The target was the minor tail protein from Corynebacterium, and the sequence used may be only one domain of it.

Target sequence: MEVVMKTPFGDSWDLLGSPLTSQVMAPLGALQTLVGSVVRNDVARPGGVGVIPGQTKFGALQTTVDFFVQSDDLAATDMKFRKAFSLWSESAAPVVVEVDAGHAMGRFYWDLWLAQPLPVWSVRPDRVDSETISAQLFNPIGLARSDPMAGENIVTVTNHGDVTVYPDFVYSGSGGVVETPSGAVFTLPDVEEFTVIKTDPMNLKIDGVFPEGIPPMSVGQWILPPGVKAVWDIRVINPWS

Starting binder, a 65-residue minibinder: MSDEELAEKIFEQFKDEIEDVIPEMSDLELIALAKEKVRGYDSSKLLAALIKLLMAFKEEKKEES

A model of the two together, with the target as the first chain:
Amino acid sequence: MEVVMKTPFGDSWDLLGSPLTSQVMAPLGALQTLVGSVVRNDVARPGGVGVIPGQTKFGALQTTVDFFVQSDDLAATDMKFRKAFSLWSESAAPVVVEVDAGHAMGRFYWDLWLAQPLPVWSVRPDRVDSETISAQLFNPIGLARSDPMAGENIVTVTNHGDVTVYPDFVYSGSGGVVETPSGAVFTLPDVEEFTVIKTDPMNLKIDGVFPEGIPPMSVGQWILPPGVKAVWDIRVINPWS
Amino acid sequence: MSDEELAEKIFEQFKDEIEDVIPEMSDLELIALAKEKVRGYDSSKLLAALIKLLMAFKEEKKEES
């Protein structure tokens, strides 16, 4: 298992390292809360036996992680750590926690912002060689993402993740006929500028596009016209398993 | 801030990392890279703007080689 924190400024720390190998670590159990959350509105069954399950929805990630920070120059390391994090905004670069749990699905990525400002140090970093910083972390989607994939012509999407995958279509000029995994057919419009068409129903701008996705644990295939490319990623609520 | 301005800020954060390899990248690789860099909040306009920047940068670096 490998867990690496990468900053917008090019710093990289092995969170499962030792004081000899990493200046920033997450103590035992600190990373257990980097798991998304689900919400269901279940209804009790008449007669008192169990529930009728509601539809699963995914909440934002908001959790606290305790980081152990240590170095021969803690003042410099503390500054690097604090500089790496931003409060969430659409223009703020996240800290990225890369998770390789050693399973076949590969590496997943948490994009992390601060939910709250980092706490002030209790002892000046120039007076000590280690500290613990409790960071309140936020991801508004609550899902870890895979490396993106792209394809053209005949695109096969295999979804090992926890949410339906909706590819983005990318092209300029002529569009053309798209065949979906279910055999539905729709026509992408001709465009004057380089265009990205999102097919996710939550973000769909309706221009005759048929919103179809690949459910969890499923495979599907799109047939694209020449010059149209697709791009997607896999998303998981729990990258540890 | 416009999607174009945000795409430019994102691009500036990593362009030095790719300037030596971008002449050899395929269009699919550029599109995948752009998707990675827009995080999980990619708007269609933001993703399109970043792909355009990467394609222009690729052409610039190919002409320099």
């Amino acid at each position: 298992m490998e867990v690496v924190m990468k900053t917008p400024f090019g710093d990289s720390w092995d969170l499962l390292g030792s004081p000899l190998t990493s200046q920033v670590m997450a103590p035992l159990g600190a990373l257990q809360t980097l798991v998304g959350s689900v919400v269901r509105n279940d209804v009790a069954r008449p007669g008192g036996v169990g529930v009728i399950p509601g539809q699963t929805k995914f909440g934002a990630l908001q959790t606290t992680v305790d980081f152990f920070v240590q170095s021969d120059d803690l003042a410099a390391t503390d500054m690097k750590f604090r500089k790496a994090f931003s409060l969430w905004s659409e223009s703020a670069a996240p800290v990225v926690v890369e998770v390789d749990a050693g399973h076949a699905m590969g590496r997943f990525y948490w994009d992390l912002w601060l939910a709250q400002p980092l706490p002030v140090w209790s002892v000046r970093p120039d007076r000590v060689d280690s500290e613990t910083i409790s960071a309140q972390l936020f991801n508004p989607i609550g899902l870890a993402r895979s490396d993106p994939m792209a394809g053209e012509n005949i695109v096969t999407v295999t979804n090992h993740g926890d949410v339906t995958v909706y590819p983005d279509f990318v092209y300029s000029g002529s569009g053309g006929v798209v065949e979906t995994p279910s055999g539905a057919v729709f026509t992408l419009p001709d465009v004057e500028e380089f265009t990205v068409i999102k097919t996710d129903p939550m973000n769909l701008k309706i221009d005759g596009v048929f919103p179809e996705g690949i459910p969890p644990m499923s495979v599907g295939q799109w047939i694209l016209p020449p010059g149209v490319k697709a791009v997607w990623d896999i998303r998981v609520i729990n990258p540890w398993s | 801030m416009s999607d174009e301005e945000l795409a430019e800020k994102i691009f500036e954060q990593f362009k030095d990392e790719i300037e030596d390899v971008i002449p050899e990248m395929s269009d699919l690789e550029l599109i995948a890279l752009a998707k990675e860099k827009v995080r999980g909040y990619d708007s269609s306009k933001l993703l399109a703007a970043l792909i355009k920047l990467l394609m222009a940068f690729k052409e610039e670096k190919k002409e320099e080689s």

Every structure and every binding effect described here was computed; nothing was measured.

The first variant was I31Y/K35R, tested on the starting design. Per the model, binding moved sharply downward, and neither edit was kept. Both residues sat in the binder's second helix. Ile31 had rested against the target's Val170, Lys229 and Val231, while Lys35 touched Pro148 and Val231 and formed a salt bridge with Asp168. With both edits in, the binder had no reliable placement on the target, so there were no new contacts to compare. K35R preserved the positive charge, so the bulkier, more polar Tyr31 may have been the greater disturbance, but the pair was not separated.

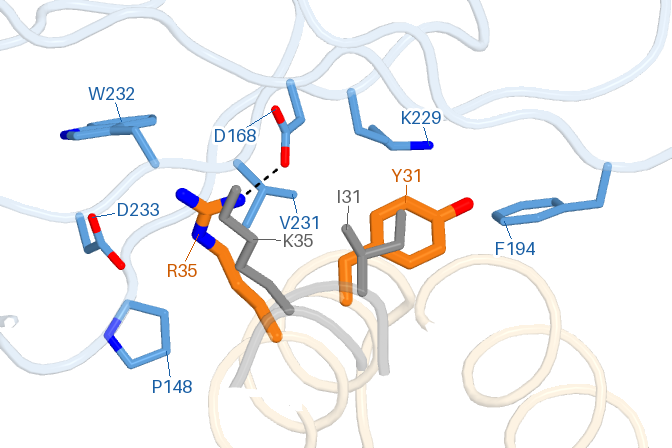
Close-up of I31Y and K35R, with the old side chains in gray, the new ones in orange and target residues including Pro148, Asp168, Lys229 and Val231 in blue. In every panel, a dashed line is a polar contact in that particular model; the text follows the consensus of the predictions, so the two can differ.

Next came I51Y, in the third helix. With it in place, the binder plausibly bound the target much worse, and the current lead stayed as it was. Ile51 had sat against the target's Val170 and Phe194, and Tyr51 still touched both. What changed lay elsewhere: binder Ile31 lost its contact with Lys229, and Lys35 was no longer close to Lys198 and Arg235. A likely reason is that the larger Tyr disturbed how the neighboring helix sat.

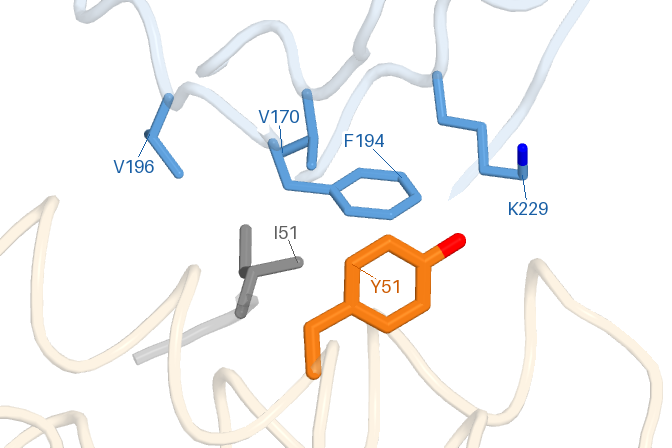
Close-up of I51Y with target residues Val170, Phe194, Val196 and Lys229.

The L6Q variant changed a residue in the first helix. On this edit, predicted binding improved, and L6Q was carried into the current lead. Leu6 had lain against the target's Ser91, and Gln6 kept that same contact. The gain therefore probably came from character rather than reach: a polar side chain suits a small polar serine better than a greasy one does.

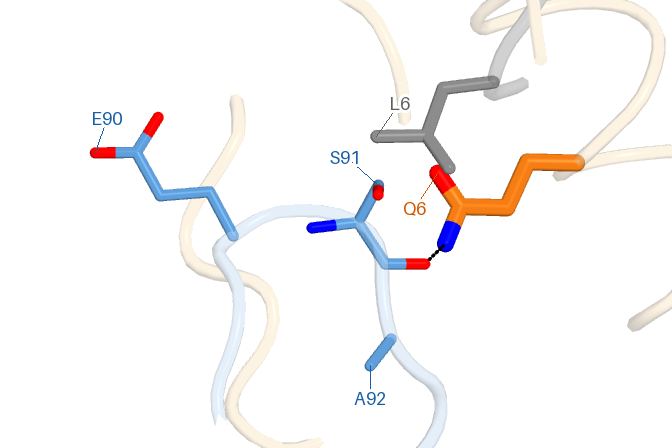
Close-up of L6Q with target residues Glu90, Ser91 and Ala92.

E36N/S44A paired an edit in helix 2 with one in helix 3. Together they likely made a tighter binder than the current lead, and both were kept. Glu36 had touched the target's Pro148 but also sat near Asp147, another negative charge. Asn36 kept the proline contact, and its backbone gained a hydrogen bond to Arg145. Ala44 met Val196 and Lys198 just as Ser44 had. Relief of the repulsion near Asp147 is a reasonable explanation, though S44A may have contributed.

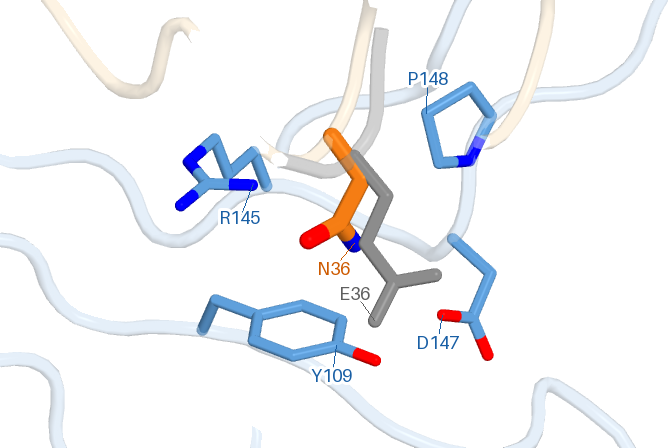
Close-up of E36N with target residues Tyr109, Arg145, Asp147 and Pro148.

The same two positions changed again in N36I/A44Y. This variant looked like a much worse binder than the current lead, and it was dropped. Ile36 held on to the target's Pro148 but lost the backbone hydrogen bond to Arg145. Tyr44 kept Val196 and Lys198 and added Lys205. The whole binder shifted: Tyr41 gained Ala93, while Ala32 left Pro148, Arg39 left Pro94 and Lys52 left Phe194. The bulk of Tyr44 may have forced that shift, but the loss at position 36 could matter as much.

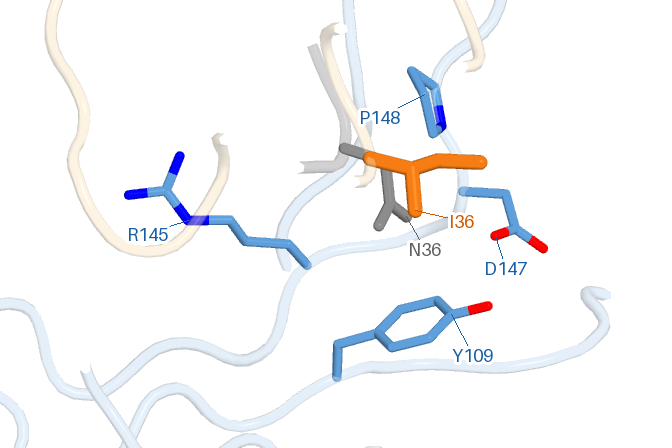
Close-up of N36I with target residues Tyr109, Arg145, Asp147 and Pro148.

N36Q/A48L put longer side chains at one site in helix 2 and one in helix 3. With these edits made, binding was likely to be poorer, and the current lead was unchanged. Gln36 gained a hydrogen bond to the target's Tyr109 and kept Pro148, but the backbone bond to Arg145 was gone. Leu48 touched Phe194 and Thr195 as well as Val196, which Ala48 had already reached. More contacts did not bring a better prediction; the lost Arg145 bond may be part of the reason.

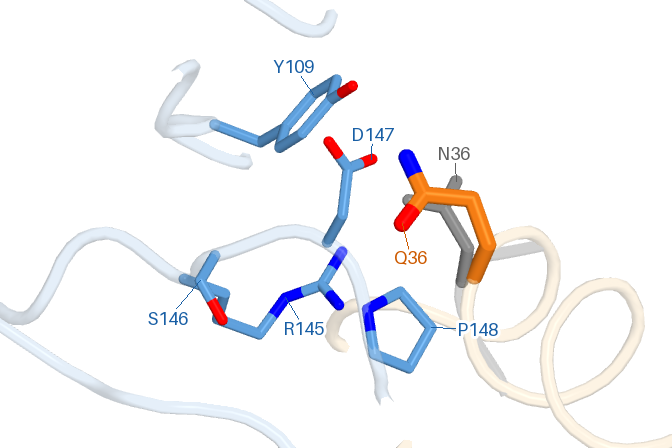
Close-up of N36Q with target residues Tyr109, Arg145, Ser146, Asp147 and Pro148.

L28E/N36H changed two positions in helix 2. Per the model, binding moved sharply downward, and both edits were discarded. Leu28 had nestled against the target's Ala150, Gly151, Glu152 and Lys229. Glu28 touched the same four residues, but now with its negative charge close to that of Glu152. His36 kept the backbone bond to Arg145, added a side-chain bond to the same residue and reached Tyr109. Since position 36 lost nothing visible, the charge clash at 28 is the likelier cause, though not a proven one.

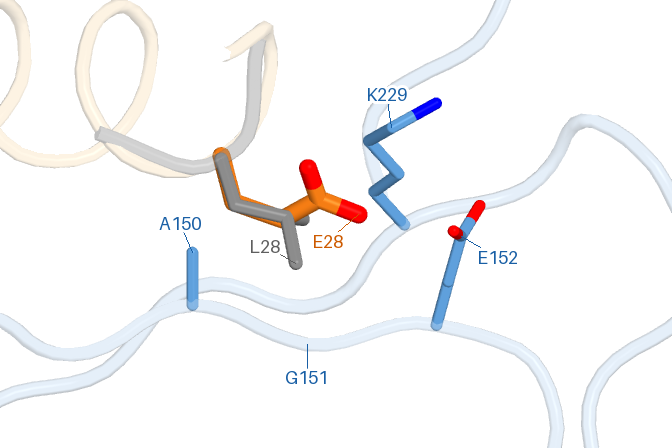
Close-up of L28E with target residues Ala150, Gly151, Glu152 and Lys229.

R39A/G40A placed two alanines side by side near the end of helix 2. The binder plausibly bound the target better with them, and both joined the current lead. Arg39 had lain along the target's Pro94 and Val96, whereas Ala39 touched Arg145. Gly40 had made a backbone hydrogen bond to Asp111; Ala40 instead touched Pro94, Asp111 and Trp113. Nearby, Tyr41 reached Ala93 and Asp42 gained a hydrogen bond to Asn203. The added nonpolar contact of Ala40 with Pro94 and Trp113 may have helped, but the two edits were never tested apart.

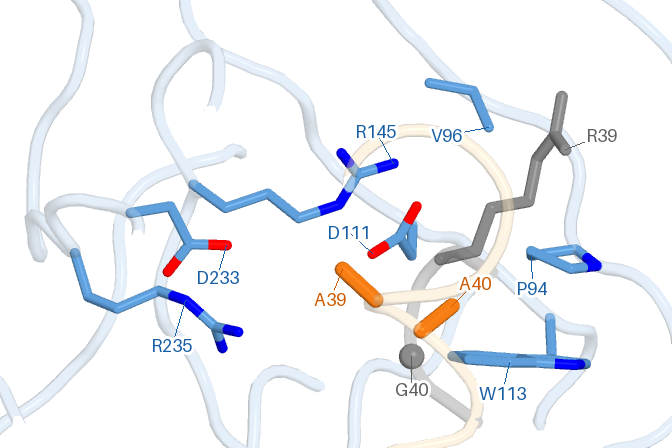
Close-up of R39A and G40A with target residues including Pro94, Val96, Asp111, Trp113 and Arg145.

D27N/N36I revisited position 36 on the updated lead. Predicted binding suffered badly, and neither edit was retained. In this lead, Asn36 bonded to the target's Arg145 through both backbone and side chain, and touched Tyr109 and Pro148. Ile36 kept only Pro148. Residue 27 grazed Lys229 before and after. Ala48 picked up Phe194 while Lys52 lost it, and Lys35 was no longer near Arg235. Ile cannot form side-chain hydrogen bonds, which probably explains much of the drop.

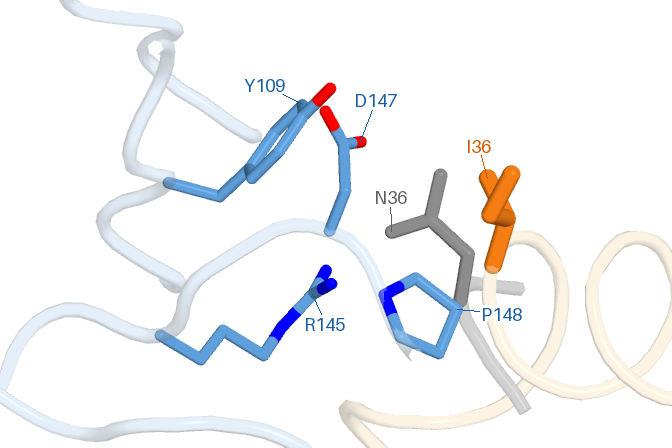
Close-up of N36I with target residues Tyr109, Arg145, Asp147 and Pro148.

E64K reversed a charge near the end of helix 3. It likely made the binder neither tighter nor looser, and the current lead kept Glu64. Neither side chain had a lasting contact with the target, so the swap probably took place too far from the interface to matter.

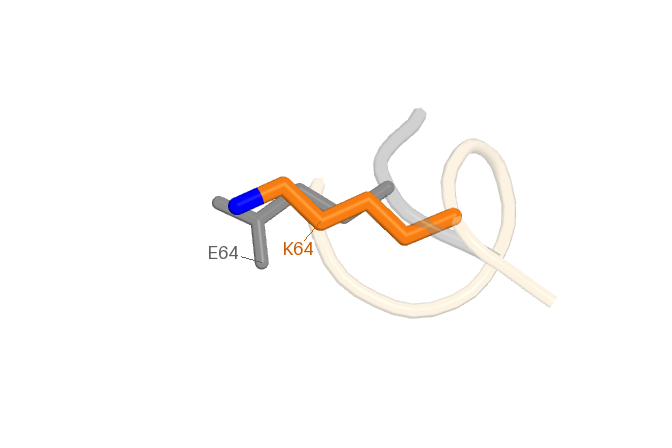
Close-up of E64K, with no target residue near enough to be drawn.

S43R altered the loop between helices 2 and 3. The variant looked like neither a better nor a worse binder than the current lead, and Ser43 stayed. Ser43 had only brushed the target's Lys198. The side chain of Arg43 formed a hydrogen bond to the backbone of Glu90, yet the contacts do not show why this brought no predicted gain.

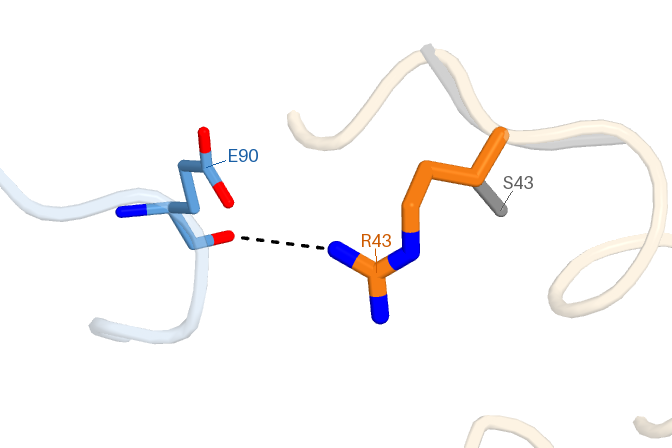
Close-up of S43R with target residue Glu90.

D27N/A44G combined an edit in helix 2 with one in helix 3. Binding was likely to be comparable, and the current lead was left alone. Asn27 grazed Lys229 as Asp27 had. Gly44 only skimmed Val196 and Lys198, where Ala44 had made fuller contact, and Ala48 gained Phe194. The small methyl group of Ala44 probably contributed little. The result also suggests that D27N was not what hurt the earlier pairing with N36I.

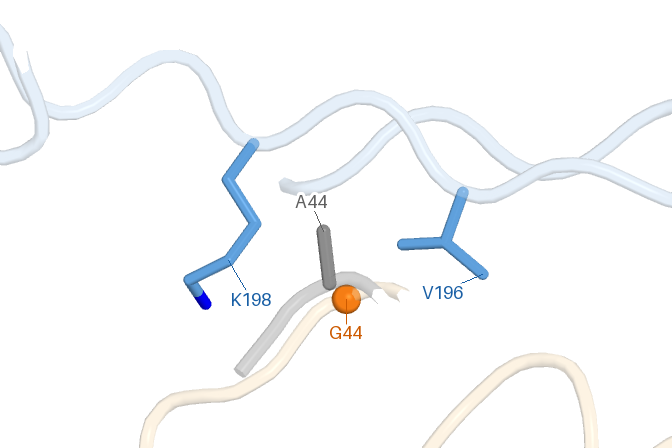
Close-up of A44G with target residues Val196 and Lys198.

Q6R/I31P changed helices 1 and 2. Per the model, binding moved sharply downward, and the current lead was unaltered. Gln6 had made only light contact with the target's Ser91, while Ile31 sat firmly against Val170, Lys229 and Val231. The variant could not be placed with any certainty. Proline disrupts helices, so I31P is the likelier culprit, though Q6R was not tested alone.

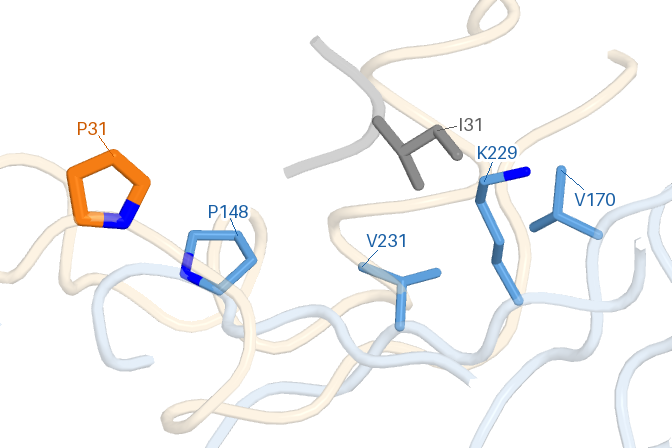
Close-up of I31P, with the variant laid onto the earlier design's pose and target residues Pro148, Val170, Lys229 and Val231.

K35D/A44M reversed a charge in helix 2 and lengthened a side chain in helix 3. The binder plausibly bound the target much worse, and both edits were rejected. Lys35 had paired with the target's Asp168, despite having Lys198 and Arg235 nearby; Ala44 had touched Val196 and Lys198. Again the model gave no dependable position for the binder. Asp35 could not form that salt bridge and would probably repel Asp168, but A44M may share the blame.

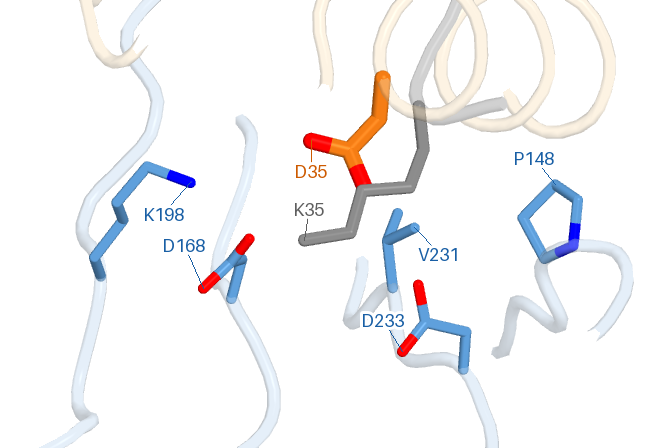
Close-up of K35D with target residues Pro148, Asp168, Lys198, Val231 and Asp233.

D42N removed a negative charge from the loop after helix 2. Predicted binding was unaffected, and the current lead kept Asp42. Asp42 had formed a salt bridge with the target's Lys198 and a hydrogen bond to Asn203. Asn42 formed hydrogen bonds to both. Asn is similar in size and still polar, which probably made up for the lost charge.

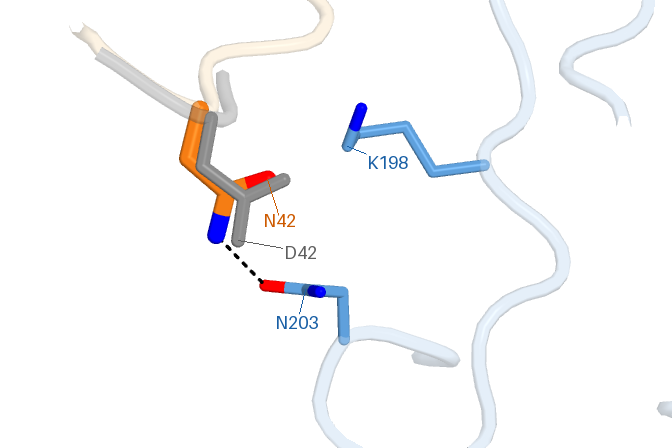
Close-up of D42N with target residues Lys198 and Asn203.

N36Q/M55L tried Gln36 again, this time with an edit in helix 3. The pair likely made a much looser binder, and the current lead stood. Asn36 had its two kinds of bond to Arg145 along with contacts to Tyr109 and Pro148, and Met55 rested on the target's Phe194. The variant had no trustworthy pose, so no contacts could be compared. The extra length of Gln may fit poorly here, but M55L cannot be ruled out as the cause.

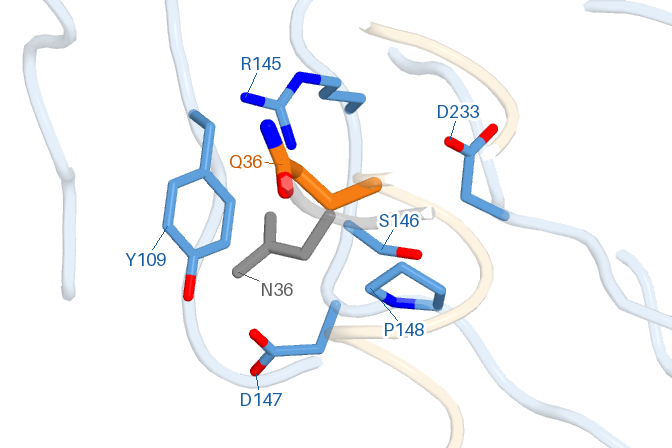
Close-up of N36Q, with the variant laid onto the earlier design's pose and target residues including Tyr109, Arg145 and Pro148.

L28M exchanged one nonpolar side chain for another in helix 2. The variant looked like a much worse binder than the current lead, and Leu28 was kept. Leu28 had touched Ala150, Gly151, Glu152 and Lys229; Met28 held none of them. The binder moved, with Gln13 leaving the target's Pro8 and Ala32 leaving Pro148. Nonpolar character alone was evidently not enough, though the contacts do not say why Met failed to settle.

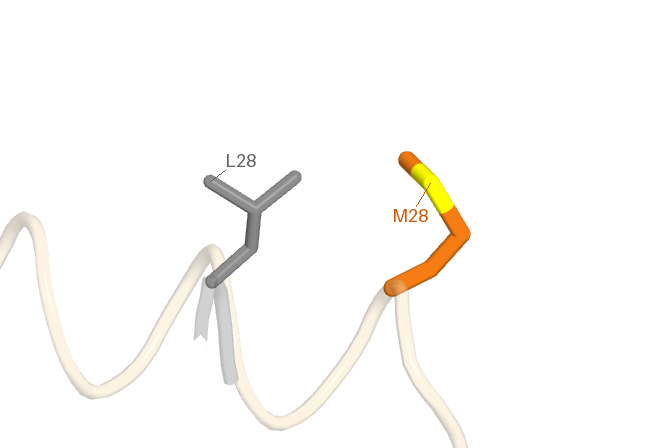
Close-up of L28M, with the old binder laid onto the new pose and no target residue near enough to be drawn.

L28F/A44G tested an aromatic ring at position 28 alongside the glycine seen before at 44. Binding was likely to be comparable, and neither edit was adopted. Phe28 touched the same four target residues as Leu28, while Gly44 only skimmed Val196 and Lys198. Phe is large and nonpolar like Leu, which probably let it fill the same place.

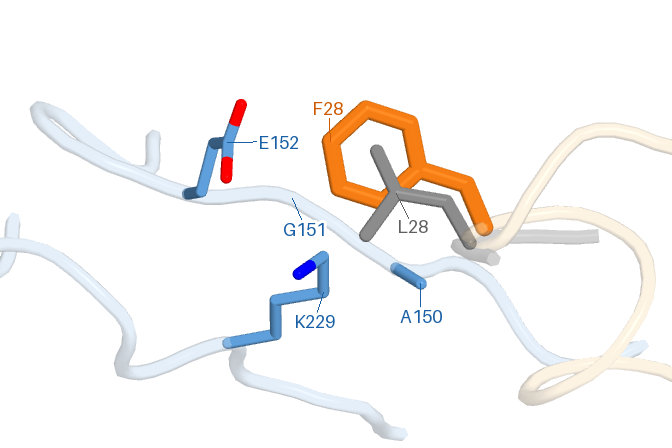
Close-up of L28F with target residues Ala150, Gly151, Glu152 and Lys229.

The overall best design was therefore the starting binder with L6Q, E36N, S44A, R39A and G40A, and it was predicted to bind far better than the start.

Final binder sequence: MSDEEQAEKIFEQFKDEIEDVIPEMSDLELIALAKNKVAAYDSAKLLAALIKLLMAFKEEKKEES

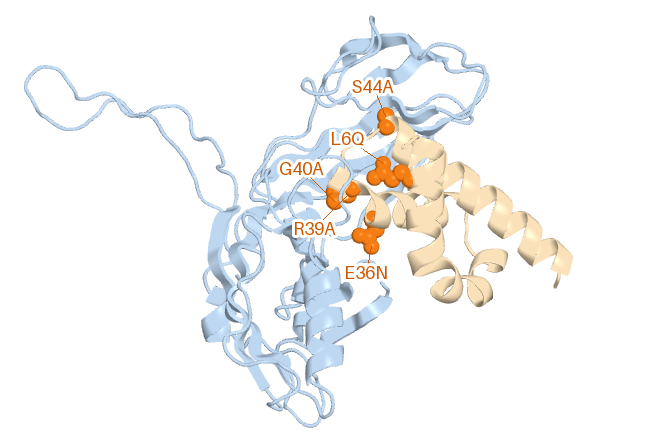
The whole final complex, with the target in pale blue, the binder in pale orange and the side chains that differ from the start as orange spheres.

What this target wants, as far as the predictions go, is a binder whose second helix carries most of the interface, supported by the third. Position 28 favored a large nonpolar side chain that holds Ala150, Gly151, Glu152 and Lys229: Leu and Phe served, Met did not, and Glu is best avoided beside Glu152. Ile31 suited the patch of Val170, Lys229 and Val231, and both variants that replaced it fell sharply, though always with a second edit. Lys35 is worth keeping for Asp168. At 36, Asn was favored for its bonds to Arg145; every variant with Ile or Gln there did worse, always in company, and His remains unresolved.

Small alanines at 39 and 40 suited the surface around Pro94, Trp113 and Arg145, though only as a pair. At 42, either Asp or Asn could serve Lys198 and Asn203. Position 44 favored something small, Ala or Gly, while Tyr and Met appeared only in variants that fell sharply. Ile51 should stay, since Tyr alone was costly there. Leu47, Ala48, Lys52 and Met55 complete the contacts with Val196 and Phe194, but their own needs were not isolated. Gln was preferred to Leu at 6, beside Ser91. Changes at 43 and 64 made no predicted difference, so effort is better spent on the second helix.